# Substitutions in a minibinder against a Paragonimus ubiquitin-like domain

The target is a ubiquitin-like domain-containing protein from Paragonimus.

Target sequence: MKLVIQSMKDGRKGTVDVPATANVLDVKKAIETMWNIPTDTQHLIVGGDIAIPNRDPISQYGLKEGSCLMLSH

Starting binder: SNLSKRERELKRYEKIADELFEFVKNARKNGTLDIKTLEEMFKIMLGDKGESHFKEFLKVLEENGDDDEKIRNFLREIMRAHFEARQ

In silico complex, binder last:
């Protein structure tokens, strides 16, 4: 599943590829690899939720191929 | 109620407002502000109310374009209201 990540800080956009069974932490690890941003400084934003918890499965947020999440770091 | 946790969470919302303010300020300065990107950011941050707040924000920018303090405070007030609505 490819997810579009948009950084609030600098406006960067990137794409990460995670399994549909991934949790939020797995997404943060992919962002860390892509942008060298430590996972513990990352807050992911989607659907009106400002900092989605690491343990939540991404399926909980209705994400699909090409869904966009914002990153505050 | 957990005041320490609540205070940390509110500060997160205020940080988001400040980040959005800086994003918009820098994009306007560089002539690179993409209105569709801004609309998407509001929808992602604010869910159901994102589109209406986006339209209000465009009006604030049009009417107060040089007034950084007023623009920043508008964004902070939106994010504080969003925090409060989630309690």
């Amino acid at each position: 599943m490819k997810l579009v990540i948009q950084s609030m800080k600098d406006g960067r956009k990137g794409t990460v590829d995670v399994p549909a069974t991934a949790n939020v932490l797995d997404v943060k690890k992919a962002i860390e690899t892509m942008w060298n941003i430590p996972t513990d400084t990352q807050h992911l934003i989607v659907g009106g939720d400002i900092a989605i918890p690491n343990r939540d499965p991404i399926s909980q947020y209705g994400l699909k191929e090409g869904s966009c999440l914002m990153l505050s770091h | 109620s957990n005041l320490s946790k609540r205070e940390r969470e509110l500060k997160r919302y205020e940080k988001i407002a400040d980040e959005l303010f800086e994003f918009v300020k820098n994009a306007r300065k560089n002539g690179t502000l993409d209105i569709k990107t801004l609309e998407e950011m509001f929808k992602i941050m604010l869910g159901d109310k994102g589109e209406s707040h986006f339209k209000e924000f465009l009006k604030v920018l049009e009417e107060n374009g040089d007034d950084d303090e007023k623009i920043r405070n508008f964004l902070r007030e939106i994010m504080r209201a969003h925090f409060e609505a989630r309690q």

All structures and binding effects described here are computed, and none has been measured.

## M to D at position 79

The starting design is the first parent. Its M79, in helix 4, rests against target I50. With aspartate there, the variant is inferior by the score. D79 finds no lasting partner, and binder M45 and R86 also lose some packing. A short, charged side chain probably makes poor cover for isoleucine.

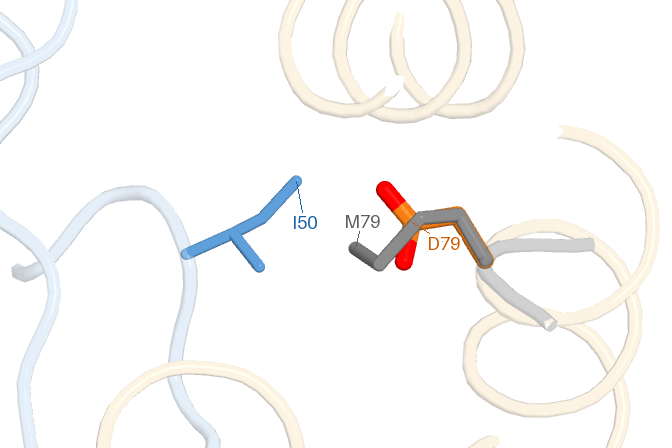
M to D at position 79 beside target I50, with the old side chain gray, the new one orange and target residues blue. In every panel, a dashed line is a polar contact in that particular model; the discussion ignores those that don't recur across predictions.

## G to H at position 47

Binder G47 lies in a loop and grazes target G47 and G48. Histidine leaves the score about level, and the parent stays. H47 leans on target G47, a contact that apparently adds little.

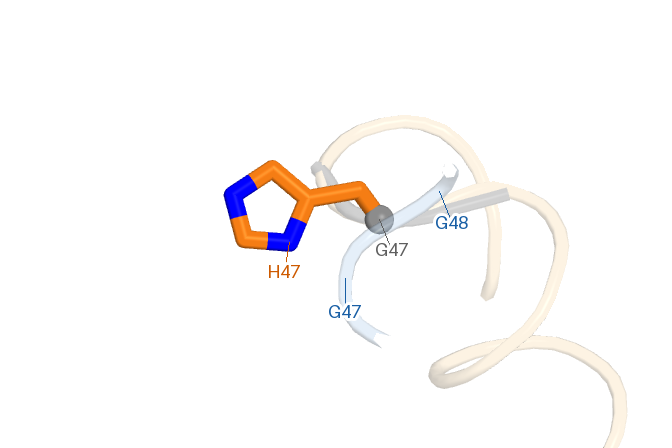
G to H at position 47, near target G47 and G48.

## R to Q at position 12, E to F at 19, F to T at 23, M to R at 79

Binder R12 lies against target H43 and I50, hydrogen bonding to H43. E19 meets target M8 and hydrogen bonds to S72, while F23 touches target G11 and M79 touches I50. By the score, the fourfold variant is far inferior. It cannot be placed reliably on the target, so no single substitution can be blamed.

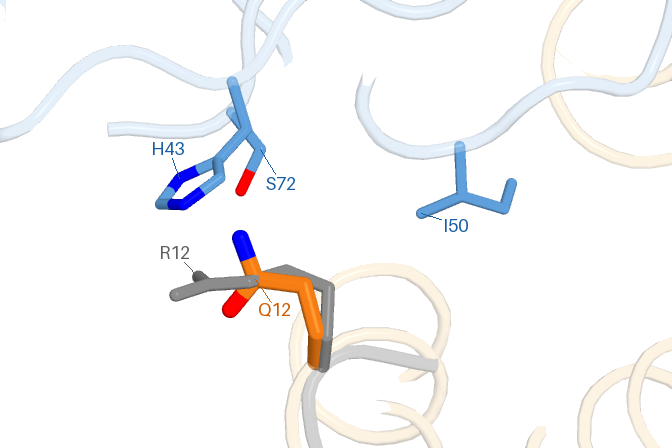
R to Q at position 12, with the variant overlaid on the parent's pose, near target H43, I50 and S72.

## M to E at position 41

Binder M41, in helix 2, contacts target M70. The glutamate variant is inferior by the score. E41 still reaches M70 and adds a hydrogen bond to target Q6, but this may not repay the cost of holding a carboxylate against a nonpolar side chain.

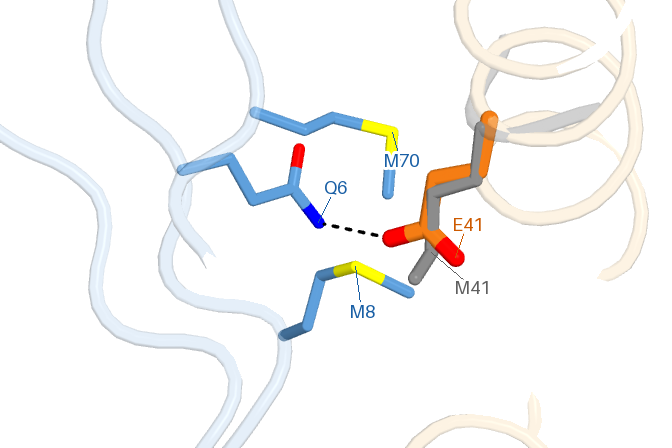
M to E at position 41, with target Q6, M8 and M70.

## Y to S at position 13

Binder Y13, in helix 1, covers target I50. Serine gives a variant far inferior by the score. S13 only brushes I50, and binder M45 loses target M70. The large ring probably shields I50 in a way serine cannot.

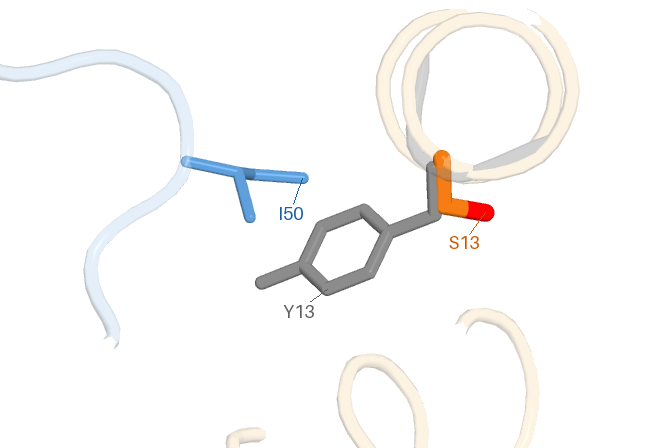
Y to S at position 13, beside target I50.

## R to Q at position 12, F to I at 23, I to V at 44, H to S at 82

Binder R12 contacts target H43 and I50, and F23 contacts G11. Binder I44 nestles among target I45, C68 and M70, with backbone hydrogen bonds to target G47 and G48. Binder H82 touches I50 and hydrogen bonds to the G48 backbone. The score marks this variant as far inferior.

Q12 bonds to target S72 instead of H43, and I23 shifts to M8. V44 loses I45 and G48, both picked up by binder M45, while S82 scarcely reaches G48. Smaller side chains may loosen the fit, though their effects cannot be separated.

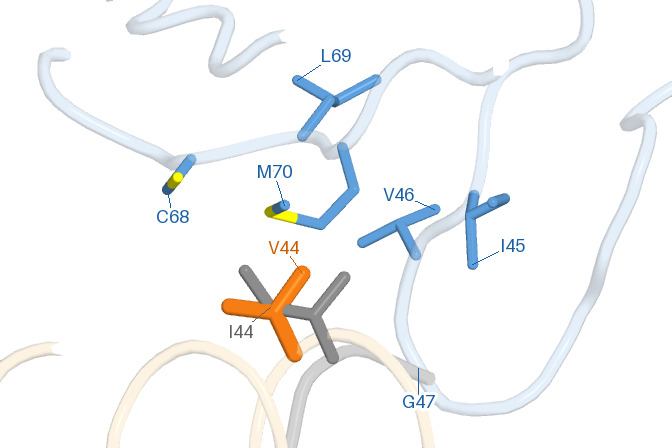
I to V at position 44, with target I45, G47, C68 and M70.

## I to W at position 44

Binder I44 occupies the patch formed by target I45, C68 and M70. With tryptophan, the variant is far inferior by the score. W44 keeps both backbone hydrogen bonds and touches C68 and M70, but loses I45. The rigid ring is probably too bulky to settle here.

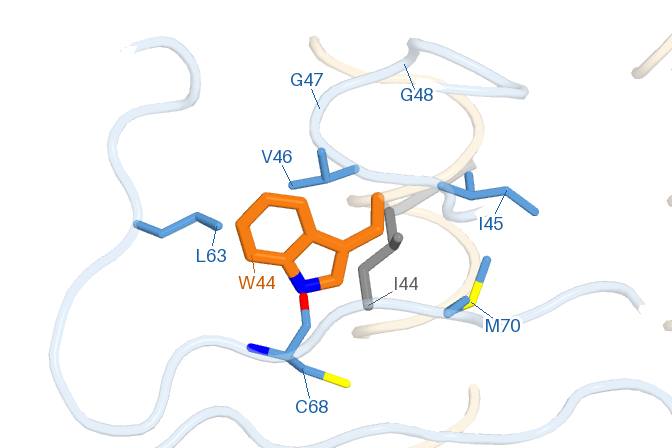
I to W at position 44, with target I45, G47, G48, C68 and M70.

## E to L at position 19

Binder E19, in helix 1, touches target M8 and hydrogen bonds to S72. Leucine proves inferior by the score. L19 retains only M8, suggesting that nonpolar contact alone cannot replace glutamate's polar tip.

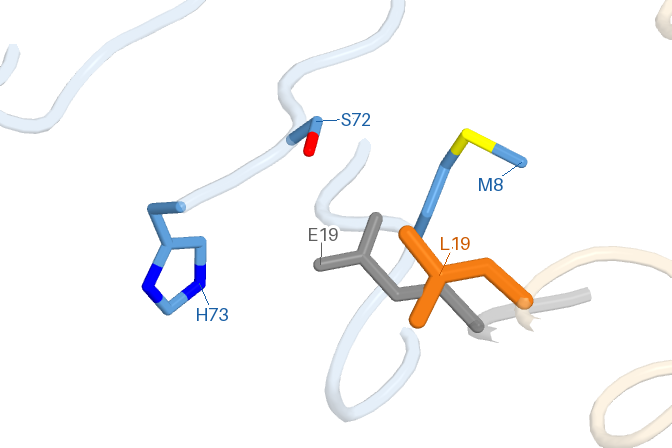
E to L at position 19, with target M8, S72 and H73.

## T to E at position 37

Binder T37, in helix 2, falls just short of firm contact with target Q6 and K13. The glutamate variant is superior by the score and becomes the parent. E37 hydrogen bonds to Q6 and forms a salt bridge with K13. Its extra length and negative charge likely suit this polar edge.

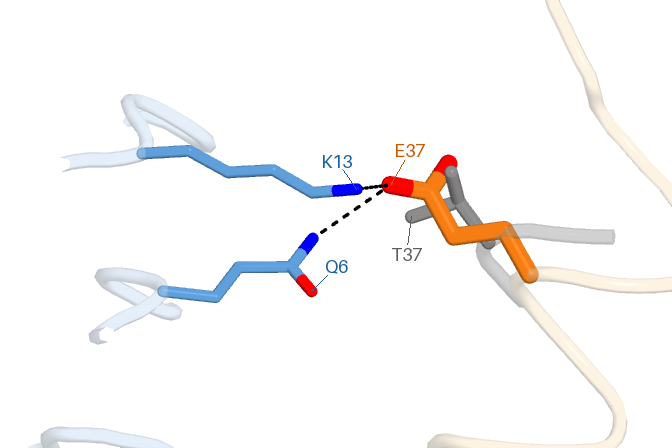
T to E at position 37, with target Q6 and K13.

## I to V at position 44

Binder I44 still contacts target I45, C68 and M70. Valine, now tried alone, is inferior by the score. V44 keeps the backbone bonds, I45 and M70, but no longer reaches C68. Being one carbon smaller, it probably underfills a site that tryptophan overfills.

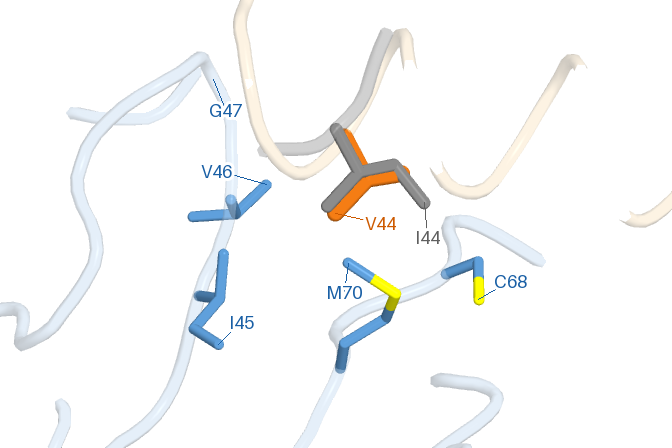
I to V at position 44, with target I45, C68 and M70.

## R to E at position 12

Binder R12 lies along target H43 and I50 and hydrogen bonds to H43. Reversing its charge yields a variant inferior by the score. E12 merely skims H43 and A51. The loss could reflect either the missing hydrogen bond or the missing packing.

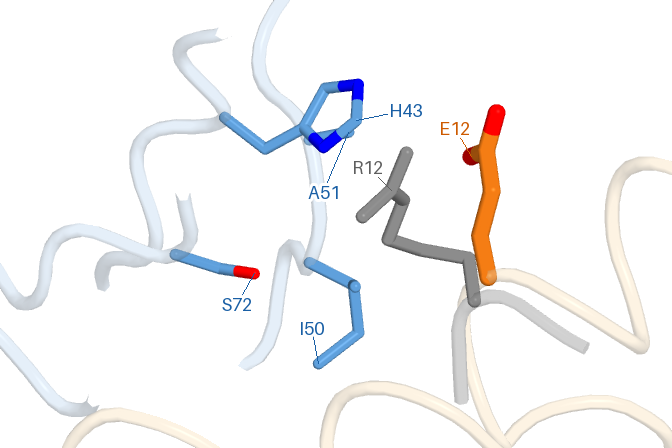
R to E at position 12, with target H43, I50 and A51.

## E to S at position 19, M to Y at 45, L to E at 46, R to Y at 86

Binder E19 contacts target M8 and S72. Binder M45 meets target M8, I45 and M70, and L46 grazes G48. Binder R86 hydrogen bonds to the G48 backbone and forms a salt bridge with target D49. Together the substitutions are far inferior by the score. No dependable binding arrangement emerges, leaving the cause unresolved.

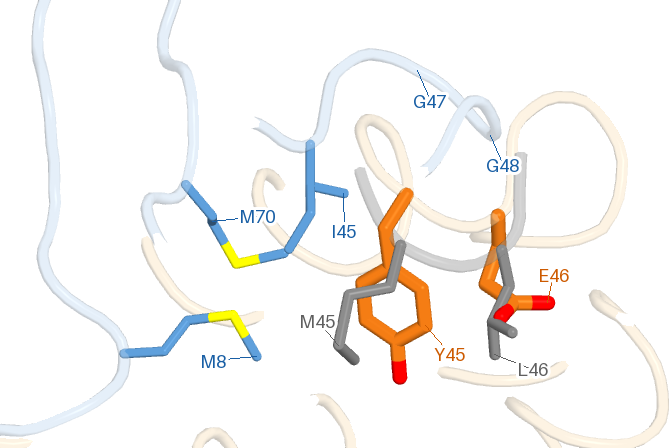
M to Y at position 45 and L to E at position 46, near target M8, I45, G48 and M70.

## E to K at position 19

Binder E19 touches target M8 while hydrogen bonding to S72. By the score, lysine is far inferior. K19 keeps the S72 bond but loses M8, and packing fades between binder R12 and target H43 and between binder H82 and target I50. Leucine and lysine each preserve only one of glutamate's two partners. The positive charge may also be unwelcome near target K9.

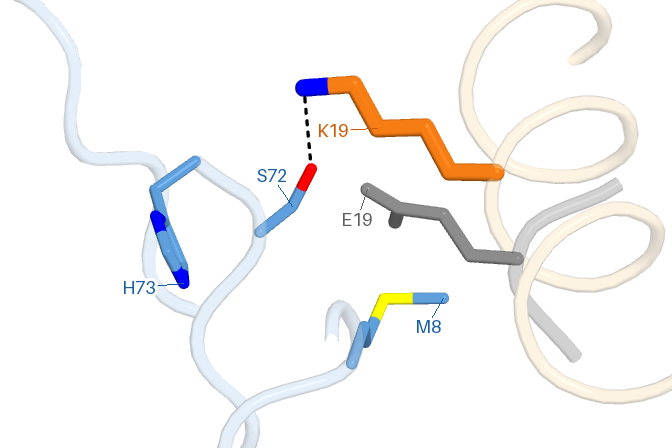
E to K at position 19, with target M8, S72 and H73.

## F to R at position 23, M to S at 41, I to V at 44, L to A at 46

Binder F23 touches target G11, M41 touches M70, I44 fills its nonpolar patch, and L46 grazes G48. This combination is far inferior by the score. R23 gains a hydrogen bond to the target S7 backbone, but S41 and binder M45 lose their hold on M70, and V44 again misses C68. Thinner packing along helix 2 is a plausible cause.

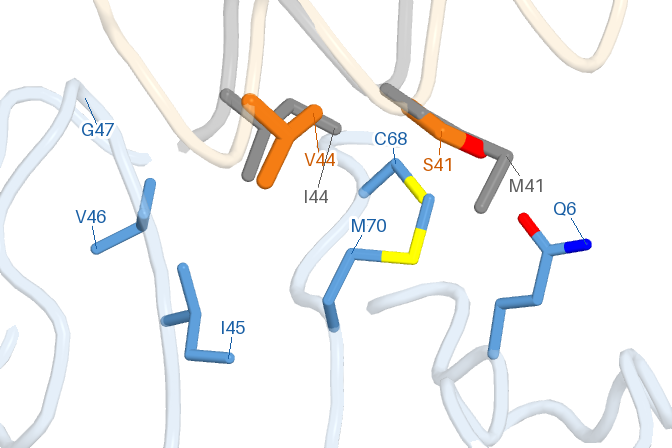
I to V at position 44 and M to S at position 41, with target Q6, I45, C68 and M70.

## R to I at position 12, Y to E at 13, K to R at 15, M to R at 41

Binder R12 contacts target H43 and I50, Y13 covers I50, K15 hovers near S72 and H73, and M41 meets M70. The resulting variant is far inferior by the score.

R15 hydrogen bonds to H43 and S72, and R41 to the target M8 backbone. However, I12 loses I50, E13 puts a charge against it, and binder F23, E37 and I44 each lose a contact. Poorer cover for I50 may contribute, but no substitution is isolated.

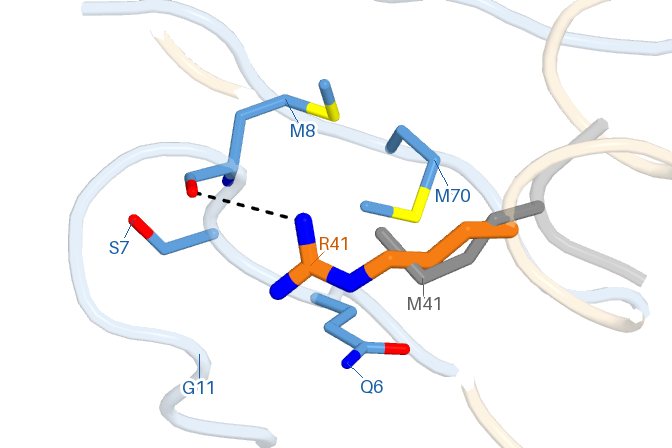
M to R at position 41, with target S7, M8 and M70.

## R to L at position 12

Binder R12 both packs and hydrogen bonds at target H43, and also touches I50. Leucine is superior by the score, making this variant the parent. L12 keeps both neighbours without the hydrogen bond, and binder I16 gains contact with target S72. Set beside the glutamate result, this suggests that nonpolar packing matters more here than the bond.

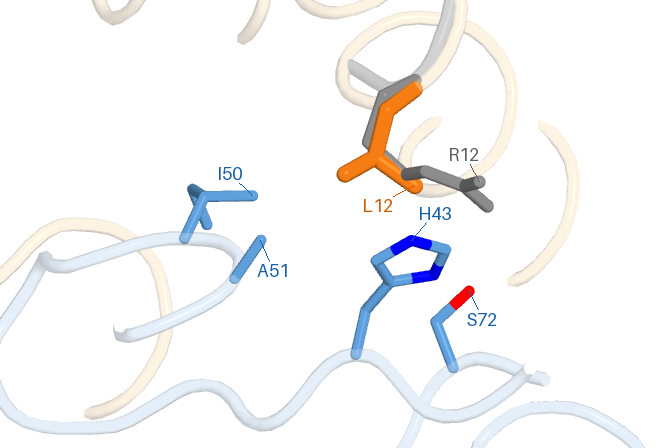
R to L at position 12, with target H43, I50 and S72.

## L to F at position 20, N to E at 30, E to Q at 40, M to R at 41

Binder L20 grazes target M8, N30 and E40 have no lasting target partners, and M41 contacts M70. The variant is superior by the score, and all four substitutions are kept.

F20 now presses against M8. R41 lies along M8 and M70 and hydrogen bonds to the backbone of target S7 and M8. Q40 skims target Q6 and C68, while E30 stays clear. Closer enclosure of M8 may explain the gain, but credit cannot be assigned, and R41 also appears in a far inferior combination.

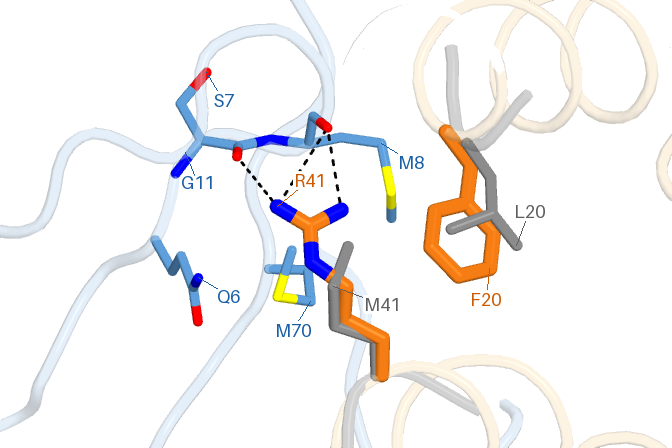
M to R at position 41 and L to F at position 20, with target S7, M8 and M70.

## The resulting design

This last variant is the best overall, far superior to the start by the score, with a confidently predicted interface. It carries the new residues L12, F20, E30, E37, Q40 and R41.

Final binder: SNLSKRERELKLYEKIADEFFEFVKNARKEGTLDIKELEQRFKIMLGDKGESHFKEFLKVLEENGDDDEKIRNFLREIMRAHFEARQ

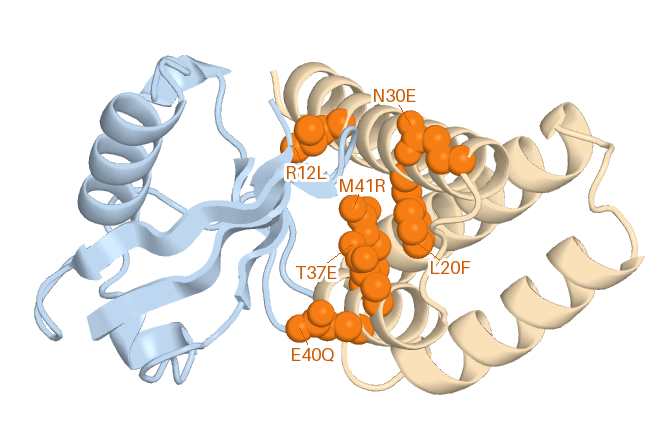
The final complex, with the target pale blue, the binder pale orange and side chains that differ from the start as orange spheres.

## What the target wants from a binder

The predictions favor close nonpolar cover of target M8, I45, I50, C68 and M70. Binder position 44 does best with isoleucine, which reaches I45, C68 and M70 while its backbone bonds to target G47 and G48. Target I50 prefers sizeable neighbours such as binder Y13 and M79, and leucine suits position 12 beside target H43. Binder I16, F20, R41 and M45 surround M8, although none of these four is shown to help on its own.

Around this core, the predictions favor glutamate at 19, spanning target M8 and S72, and at 37, facing Q6 and K13. Binder H82 and R86 hold the target's G48–D49 loop, but are never changed singly.

The substitutions to avoid, on these predictions, are valine or tryptophan at 44, serine at 13, leucine or lysine at 19, and acidic residues at 12, 41 or 79.